The target is an HMA domain-containing protein from Candidatus Uhrbacteria.

Target sequence: MLLNLLQQKKVRSHIPVQWVCIAAQFLSNNHMHDLIFNIKNLTCDACVKVSMITLRKLPGVTDVSVDISTGAARLTSEKLIHPNDVTEALKNKGYDVAF

Starting antibody Fv, numbered sequentially along its heavy (H:) and light (L:) chains: VH: EVKLEESGAELVRPGASVTLSCAASGYTSTSFSTHWVKQPPVGGLEWIGTLNPAKGATAYNQNFKGRATLTADKSSSTAYMELRSLTSEDSAVYYCTRIDLRIVSLKKDDDFEYWGQGTSVTVSS VL: DIQMTQSPSSLSASLGGKVTITCQSSQDIEDILGWYQHKPGKGPRLLIHYASRLQPDIPSRFSGSGSGRDYSFSISNLEPEDTATYYCLQTYSKQQTFGAGTKLELK

All structures and binding changes described here come from computer predictions, not from measurements.

Should the swaps L:I32E and L:Y50E be made in the starting design, recognition of the target is predicted to deteriorate sharply. L:I32 originally lies against K49, V50 and I53 of a target helix (target residues carry no prefix), and L:Y50 covers K49 and I53. With the two glutamates, no reliable bound arrangement emerges. Acids might seem apt beside a lysine, but this patch probably calls for nonpolar cover. The starting design remains the incumbent, the best so far.

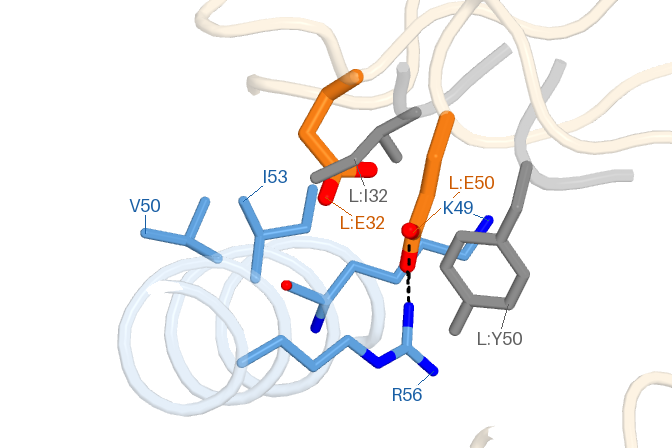
L:I32E and L:Y50E beside target K49, V50, I53 and R56, with old side chains in gray, new ones in orange and target residues in blue. The close-ups each come from a single predicted structure, whose polar contacts are dashed; the text follows the consensus of the predictions, so the two can differ.

Binding-wise, the variant of the second trial, H:S105A with L:Y50G, is predicted to be impaired. Alanine still touches D63 but lacks the hydroxyl that hydrogen-bonded to it, and glycine leaves K49 and I53 without the tyrosine ring. H:D109 gains a salt bridge to R56, while the hydrogen bond from H:S33 to D45 is among the other losses. Either swap could be responsible, and neither is kept.

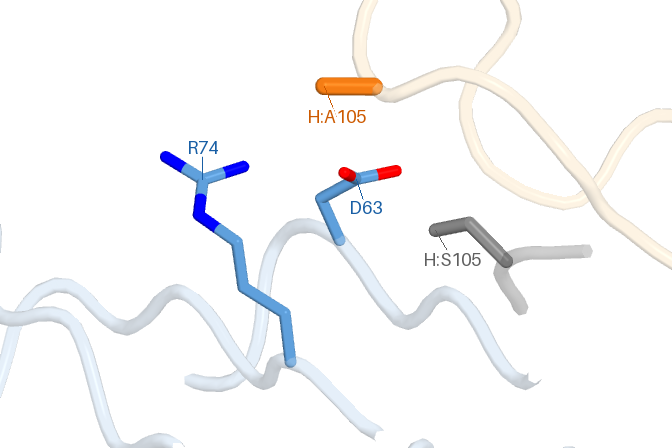
H:S105A near target D63 and R74, with the old binder laid onto the new pose.

The third trial makes one change, H:I103N, and the predicted outcome for binding is an improvement. In the third heavy-chain loop, CDR-H3, the isoleucine only grazes target strand residues S65, V66 and D67. The asparagine forms a backbone-to-backbone hydrogen bond with V66. Since that bond uses main-chain atoms, the side chain probably helps indirectly, by letting the loop settle along the strand. This variant becomes the incumbent.

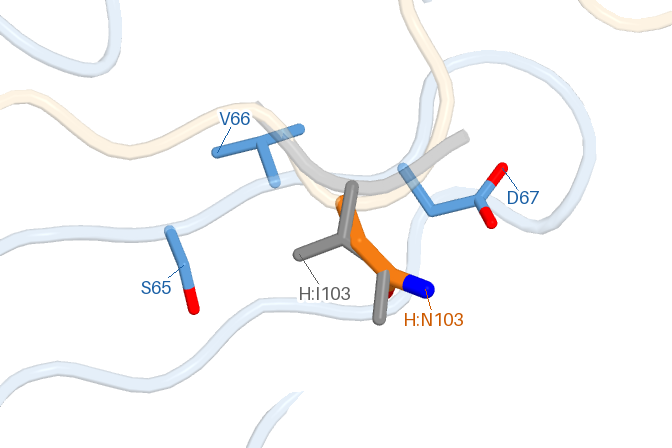
H:I103N with target S65, V66 and D67.

Should H:A57V and H:I99V be added in the fourth trial, recognition is expected to improve. The swapped residues' own contacts do not explain why: position 57 in CDR-H2 loses its steady contact with T43, and position 99 only brushes D45 before and after. Elsewhere, H:D111 gains a salt bridge to K49, perhaps through a small adjustment of CDR-H3. Both swaps are carried forward, with the credit undivided.

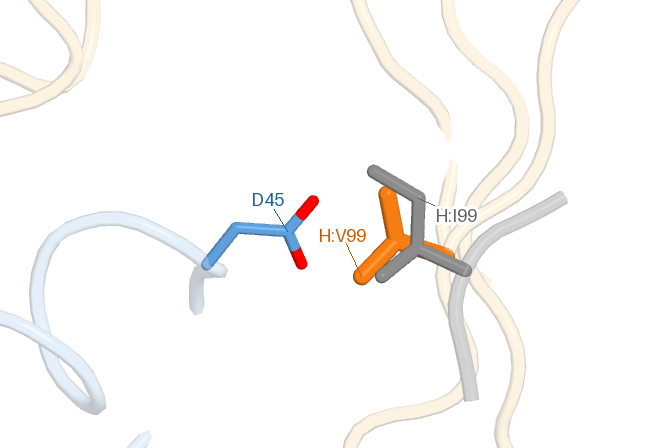
H:I99V beside target D45.

In the fifth trial, predicted binding of the H:S33T and H:D111E variant is improved. Threonine keeps the serine's hydrogen bond to D45 and, with an extra methyl group, also rests against that residue. The longer glutamate keeps the salt bridge to K49. Nearby in CDR-H1, the H:T30 backbone now bonds to S69, and H:S31 to D67 and S69, although H:L106 and L:T91 lose some packing against V64 and K49, respectively. The pair seems to refine the fit while preserving the existing chemistry, and both swaps join the incumbent.

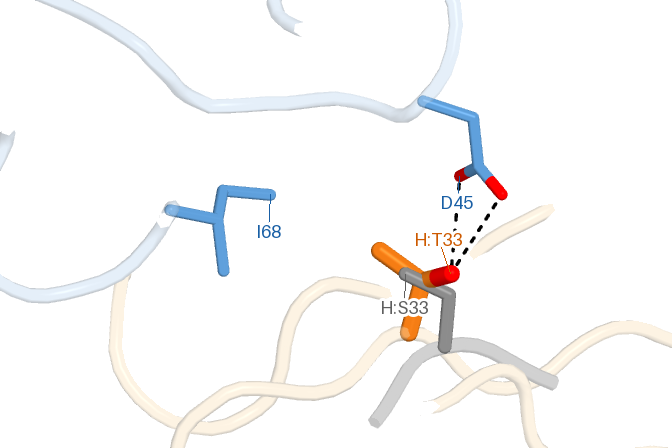
H:S33T with target D45 and I68.

The sixth trial brings H:L101F and L:S93H, and the computed outcome for binding is a decline. The incumbent's H:L101, in CDR-H3, sits against D45 and I68 and shares a backbone hydrogen bond with I68. Phenylalanine reaches further, to V48 and K49, but that bond disappears. L:S93 and its replacement both merely skim A46. The wider contact may come at the expense of main-chain alignment, and the incumbent stays.

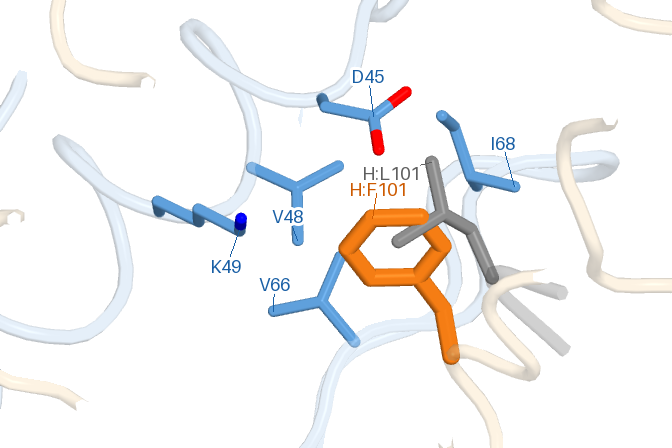
H:L101F among target D45, V48, K49, V66 and I68.

Should H:T30L and H:L101H be made in the seventh trial, recognition is predicted to deteriorate greatly. Histidine retains both the backbone bond and the contact with I68, but no longer lies against D45. Leucine at position 30 loses the backbone bond to S69 and finds no lasting partner, while H:S31 and H:N103 let go of D67. Keeping the I68 bond is evidently not enough to protect this pair, which is discarded.

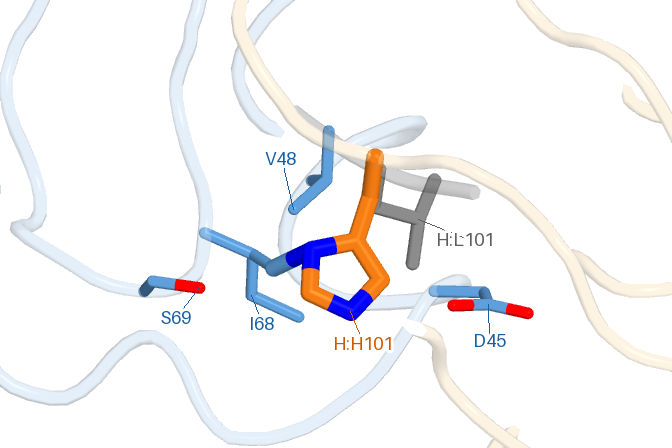
H:L101H with target D45, V48, I68 and S69.

Binding-wise, the eighth trial's variant, H:L101R with L:S93T, is modelled as severely impaired. Arginine forms a salt bridge with D45, but it also brings positive charge close to K49 and gives up the leucine's hold on I68. The CDR-H1 bonds to D67 and S69 go too, while L:T93 stays at the margin near A46. A charge that suits one target residue may be a poor match for its neighbour. Neither swap is retained.

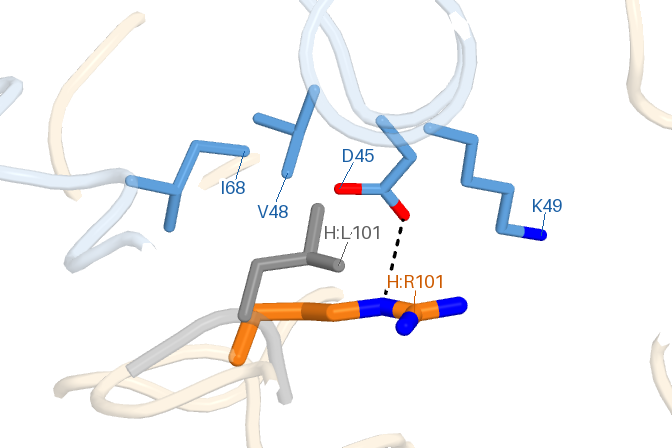
H:L101R among target D45, V48, K49 and I68.

The ninth trial combines H:S31N with H:L101Y, and the predicted result is a large decline in binding. Asparagine trades the serine's bonds to D67 and S69 for bonds to the backbone of V66 and I68. Tyrosine hydrogen-bonds to D45 and spreads over D45, V48, K49 and I68 but, like phenylalanine, loses the backbone bond to I68. The new contacts look attractive individually, yet the larger residues may seat the loops less well. The incumbent is unchanged.

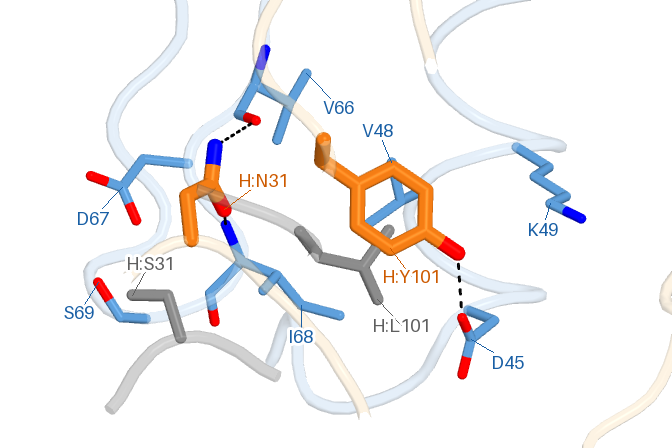
H:L101Y and H:S31N with target D45, V48, K49, V66, D67, I68 and S69.

Should the tenth trial's H:V57A and H:E111V be made, recognition is expected to deteriorate steeply. H:V57, which does rest on T43 in the present incumbent, reverts to an alanine that only skirts N41, L42 and T43. Valine at position 111 cannot form the salt bridge to K49, and both H:T33 and H:H35 lose their hydrogen bonds to D45. Alanine was present in earlier incumbents, so suspicion falls mainly on the lost charge, although the trial does not isolate it. Both swaps are dropped.

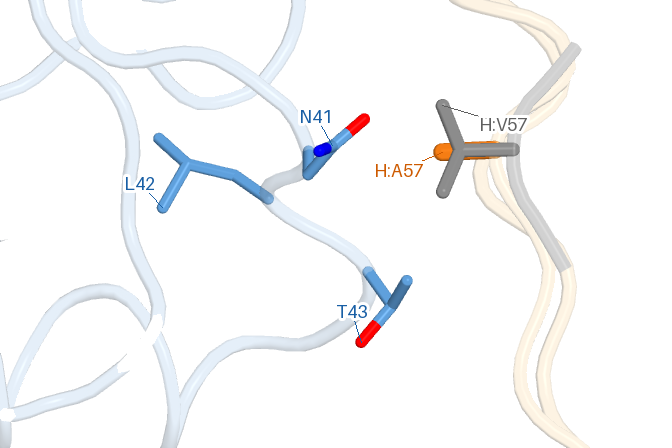
H:V57A near target N41, L42 and T43, with the old binder laid onto the new pose.

In the eleventh trial, the H:N103S variant is impaired in predicted binding. The incumbent's asparagine makes backbone hydrogen bonds with V66 and D67, whereas serine has only marginal contact with them, much like the original isoleucine. Being polar is apparently insufficient here. Asparagine may favor a loop shape that the other two do not, and it stays.

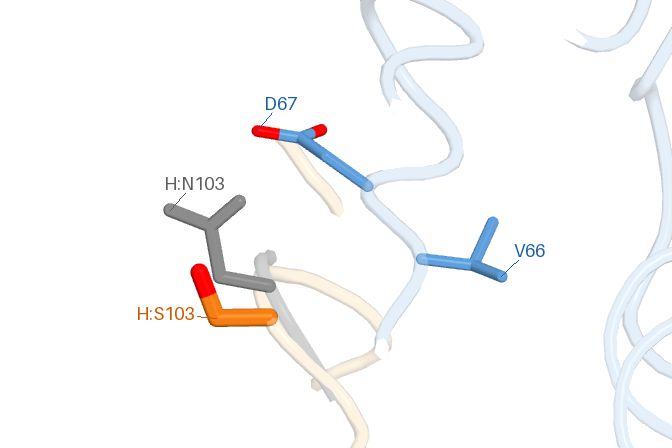
H:N103S beside target V66 and D67.

The twelfth trial introduces H:L101I and L:T91S, and the computed outcome is a major decline in binding. Serine preserves the hydrogen bond that L:T91 makes to K49. Isoleucine still touches I68, but loses the contact with D45 and the backbone bond to I68, and H:N103 releases D67. Isoleucine branches closer to the main chain than leucine does, so shape may matter even when size and hydrophobicity match. The pair is not adopted.

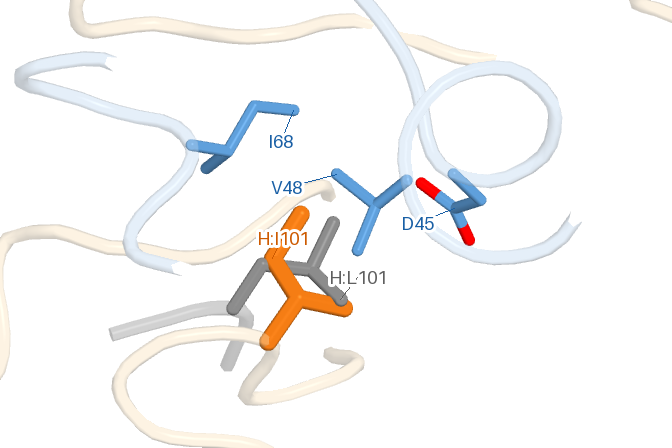
H:L101I with target D45, V48 and I68.

Should H:L106P be made in the thirteenth trial, recognition is predicted to deteriorate. Leucine's side chain nestles against M52, I53 and R56, while its backbone bonds to D63 and V64. Proline holds none of these contacts, and the bond between H:L101 and I68 is lost as well. With a compact ring and no backbone NH, proline is probably unsuited to both of the leucine's roles. H:L106 is retained.

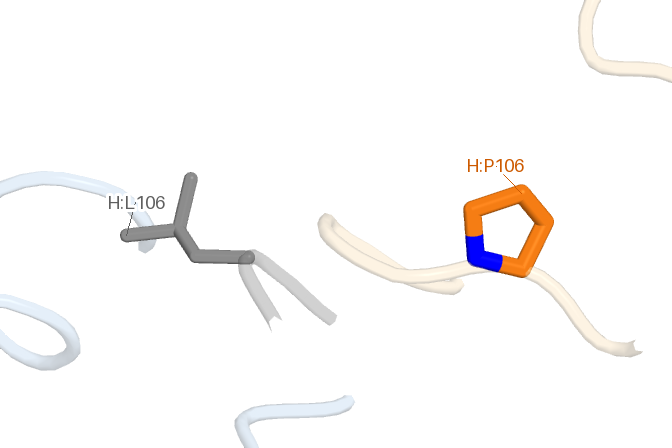
H:L106P, with the old binder laid onto the new pose and no target residue close enough to be drawn.

Binding-wise, the fourteenth trial's L:Y50S variant is predicted to be heavily impaired. The tyrosine in CDR-L2 covers K49 and I53, whereas serine makes no consistent contact with the target. This single swap suggests that the ring's broad surface matters and that a hydroxyl cannot stand in for it. The contacts do not settle why the earlier variant with glycine here suffered less. Tyrosine stays.

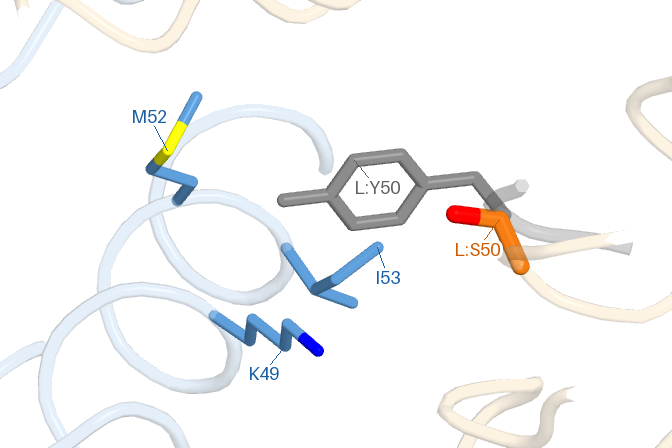
L:Y50S near target K49, M52 and I53.

The fifteenth trial changes L:Q96 to lysine, L:Q96K, and the modelled outcome is a large decline in binding. The glutamine in CDR-L3 sits just within reach of D45. Lysine forms no salt bridge with that acid and instead lies against C44 as the binder shifts on the target. CDR-H2 picks up contacts with L42 and T43, while CDR-H1 loses its bonds to D67 and S69. Even a residue with little direct contact can apparently influence the whole docking arrangement. The swap is rejected.

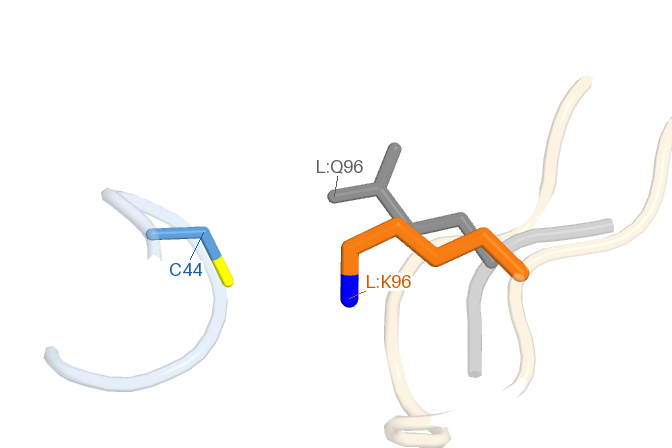
L:Q96K beside target C44, with the old binder laid onto the new pose.

Should H:S31W and H:L106H be made in the sixteenth trial, recognition is expected to deteriorate drastically. Tryptophan leans on S69 without the serine's hydrogen bonds. Histidine remains attached to D63, but loses the backbone bond with V64 and the packing against M52, I53 and R56. A polar ring is plausibly a poor substitute for leucine on this largely nonpolar patch, though the bulky tryptophan may share the blame. The incumbent holds.

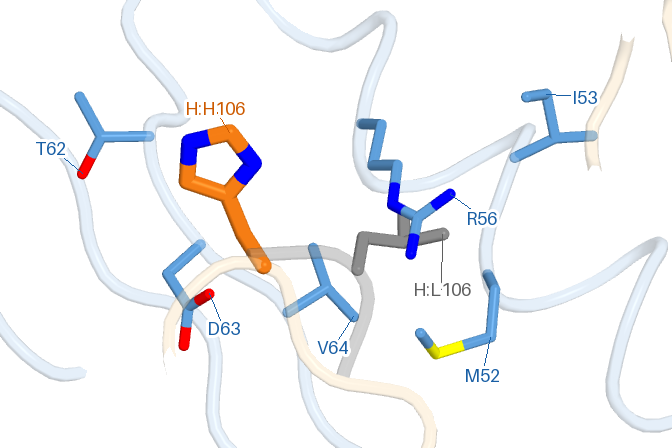
H:L106H with target M52, I53, R56, T62, D63 and V64.

In the seventeenth trial, predicted binding of the H:S31T and L:Y92F variant is essentially unchanged. Phenylalanine lies against V50 as tyrosine did, suggesting that the ring suffices. Threonine touches S69 but gives up the serine's hydrogen bonds, and the H:T30 bond to S69 also lapses, as do the contacts of H:K55 with S69 and H:V57 with T43. These interactions seem replaceable, perhaps by the new contacts of H:T58 with T43 and C44 and of H:L101 with V48. Their loss in other trials is therefore a weak explanation on its own. With no clear gain, the swaps are not kept.

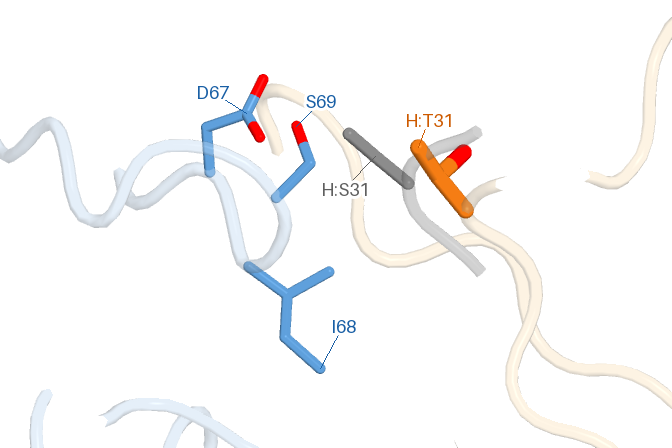
H:S31T with target D67, I68 and S69.

The best design overall is the one from the fifth trial, carrying H:S33T, H:A57V, H:I99V, H:N103 in place of the original isoleucine, and H:D111E. Its predicted binding is far better than that of the starting design, and its interface is modelled with confidence.

Final sequence: VH: EVKLEESGAELVRPGASVTLSCAASGYTSTSFTTHWVKQPPVGGLEWIGTLNPAKGVTAYNQNFKGRATLTADKSSSTAYMELRSLTSEDSAVYYCTRVDLRNVSLKKDDEFEYWGQGTSVTVSS VL: DIQMTQSPSSLSASLGGKVTITCQSSQDIEDILGWYQHKPGKGPRLLIHYASRLQPDIPSRFSGSGSGRDYSFSISNLEPEDTATYYCLQTYSKQQTFGAGTKLELK

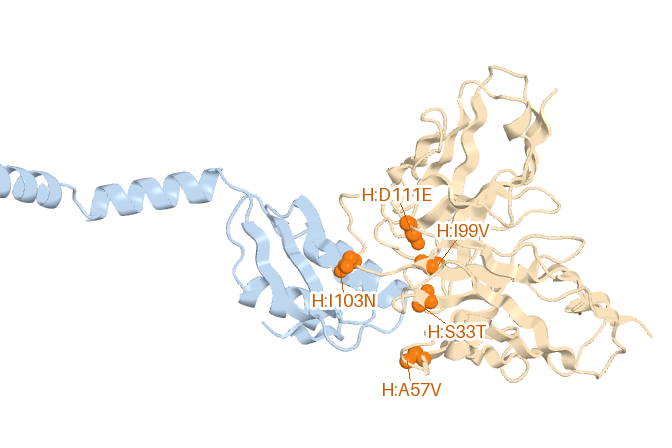
The whole final complex, with the target in pale blue, the binder in pale orange and the side chains that differ from the start as orange spheres.

Against this target, the predictions favor a CDR-H3 whose backbone follows the stretch from D63 to I68. Asparagine is the best residue tried at H:103, with H:V104 bonding to V66 and the hydroxyl of H:S105 meeting D63. Leucine is favored at H:106, where it covers M52, I53 and R56, and at H:101, where it meets D45 and I68. Every variant replacing H:L101 fares worse, though each also carries a second swap.

On the helix, the predictions favor nonpolar and aromatic cover from L:I32, L:Y50 and a ring at L:92, with acids placed to reach the lysines: H:E111 for K49, and L:E30 for K57 and K93. D45 is served by the hydrogen-bonding side chains of H:T33 and H:H35, while the CDR-H1 bonds to D67 and S69 appear more negotiable.

The predictions argue against shrinking L:Y50, putting acids at L:32 and L:50 together, placing proline at H:106, or stripping the charge from H:111, although that last change is never tested alone. They also disfavor the positive charges tried near D45, at H:101 and L:96, and give no reward to bulkier residues that add contacts while loosening the backbone pairing.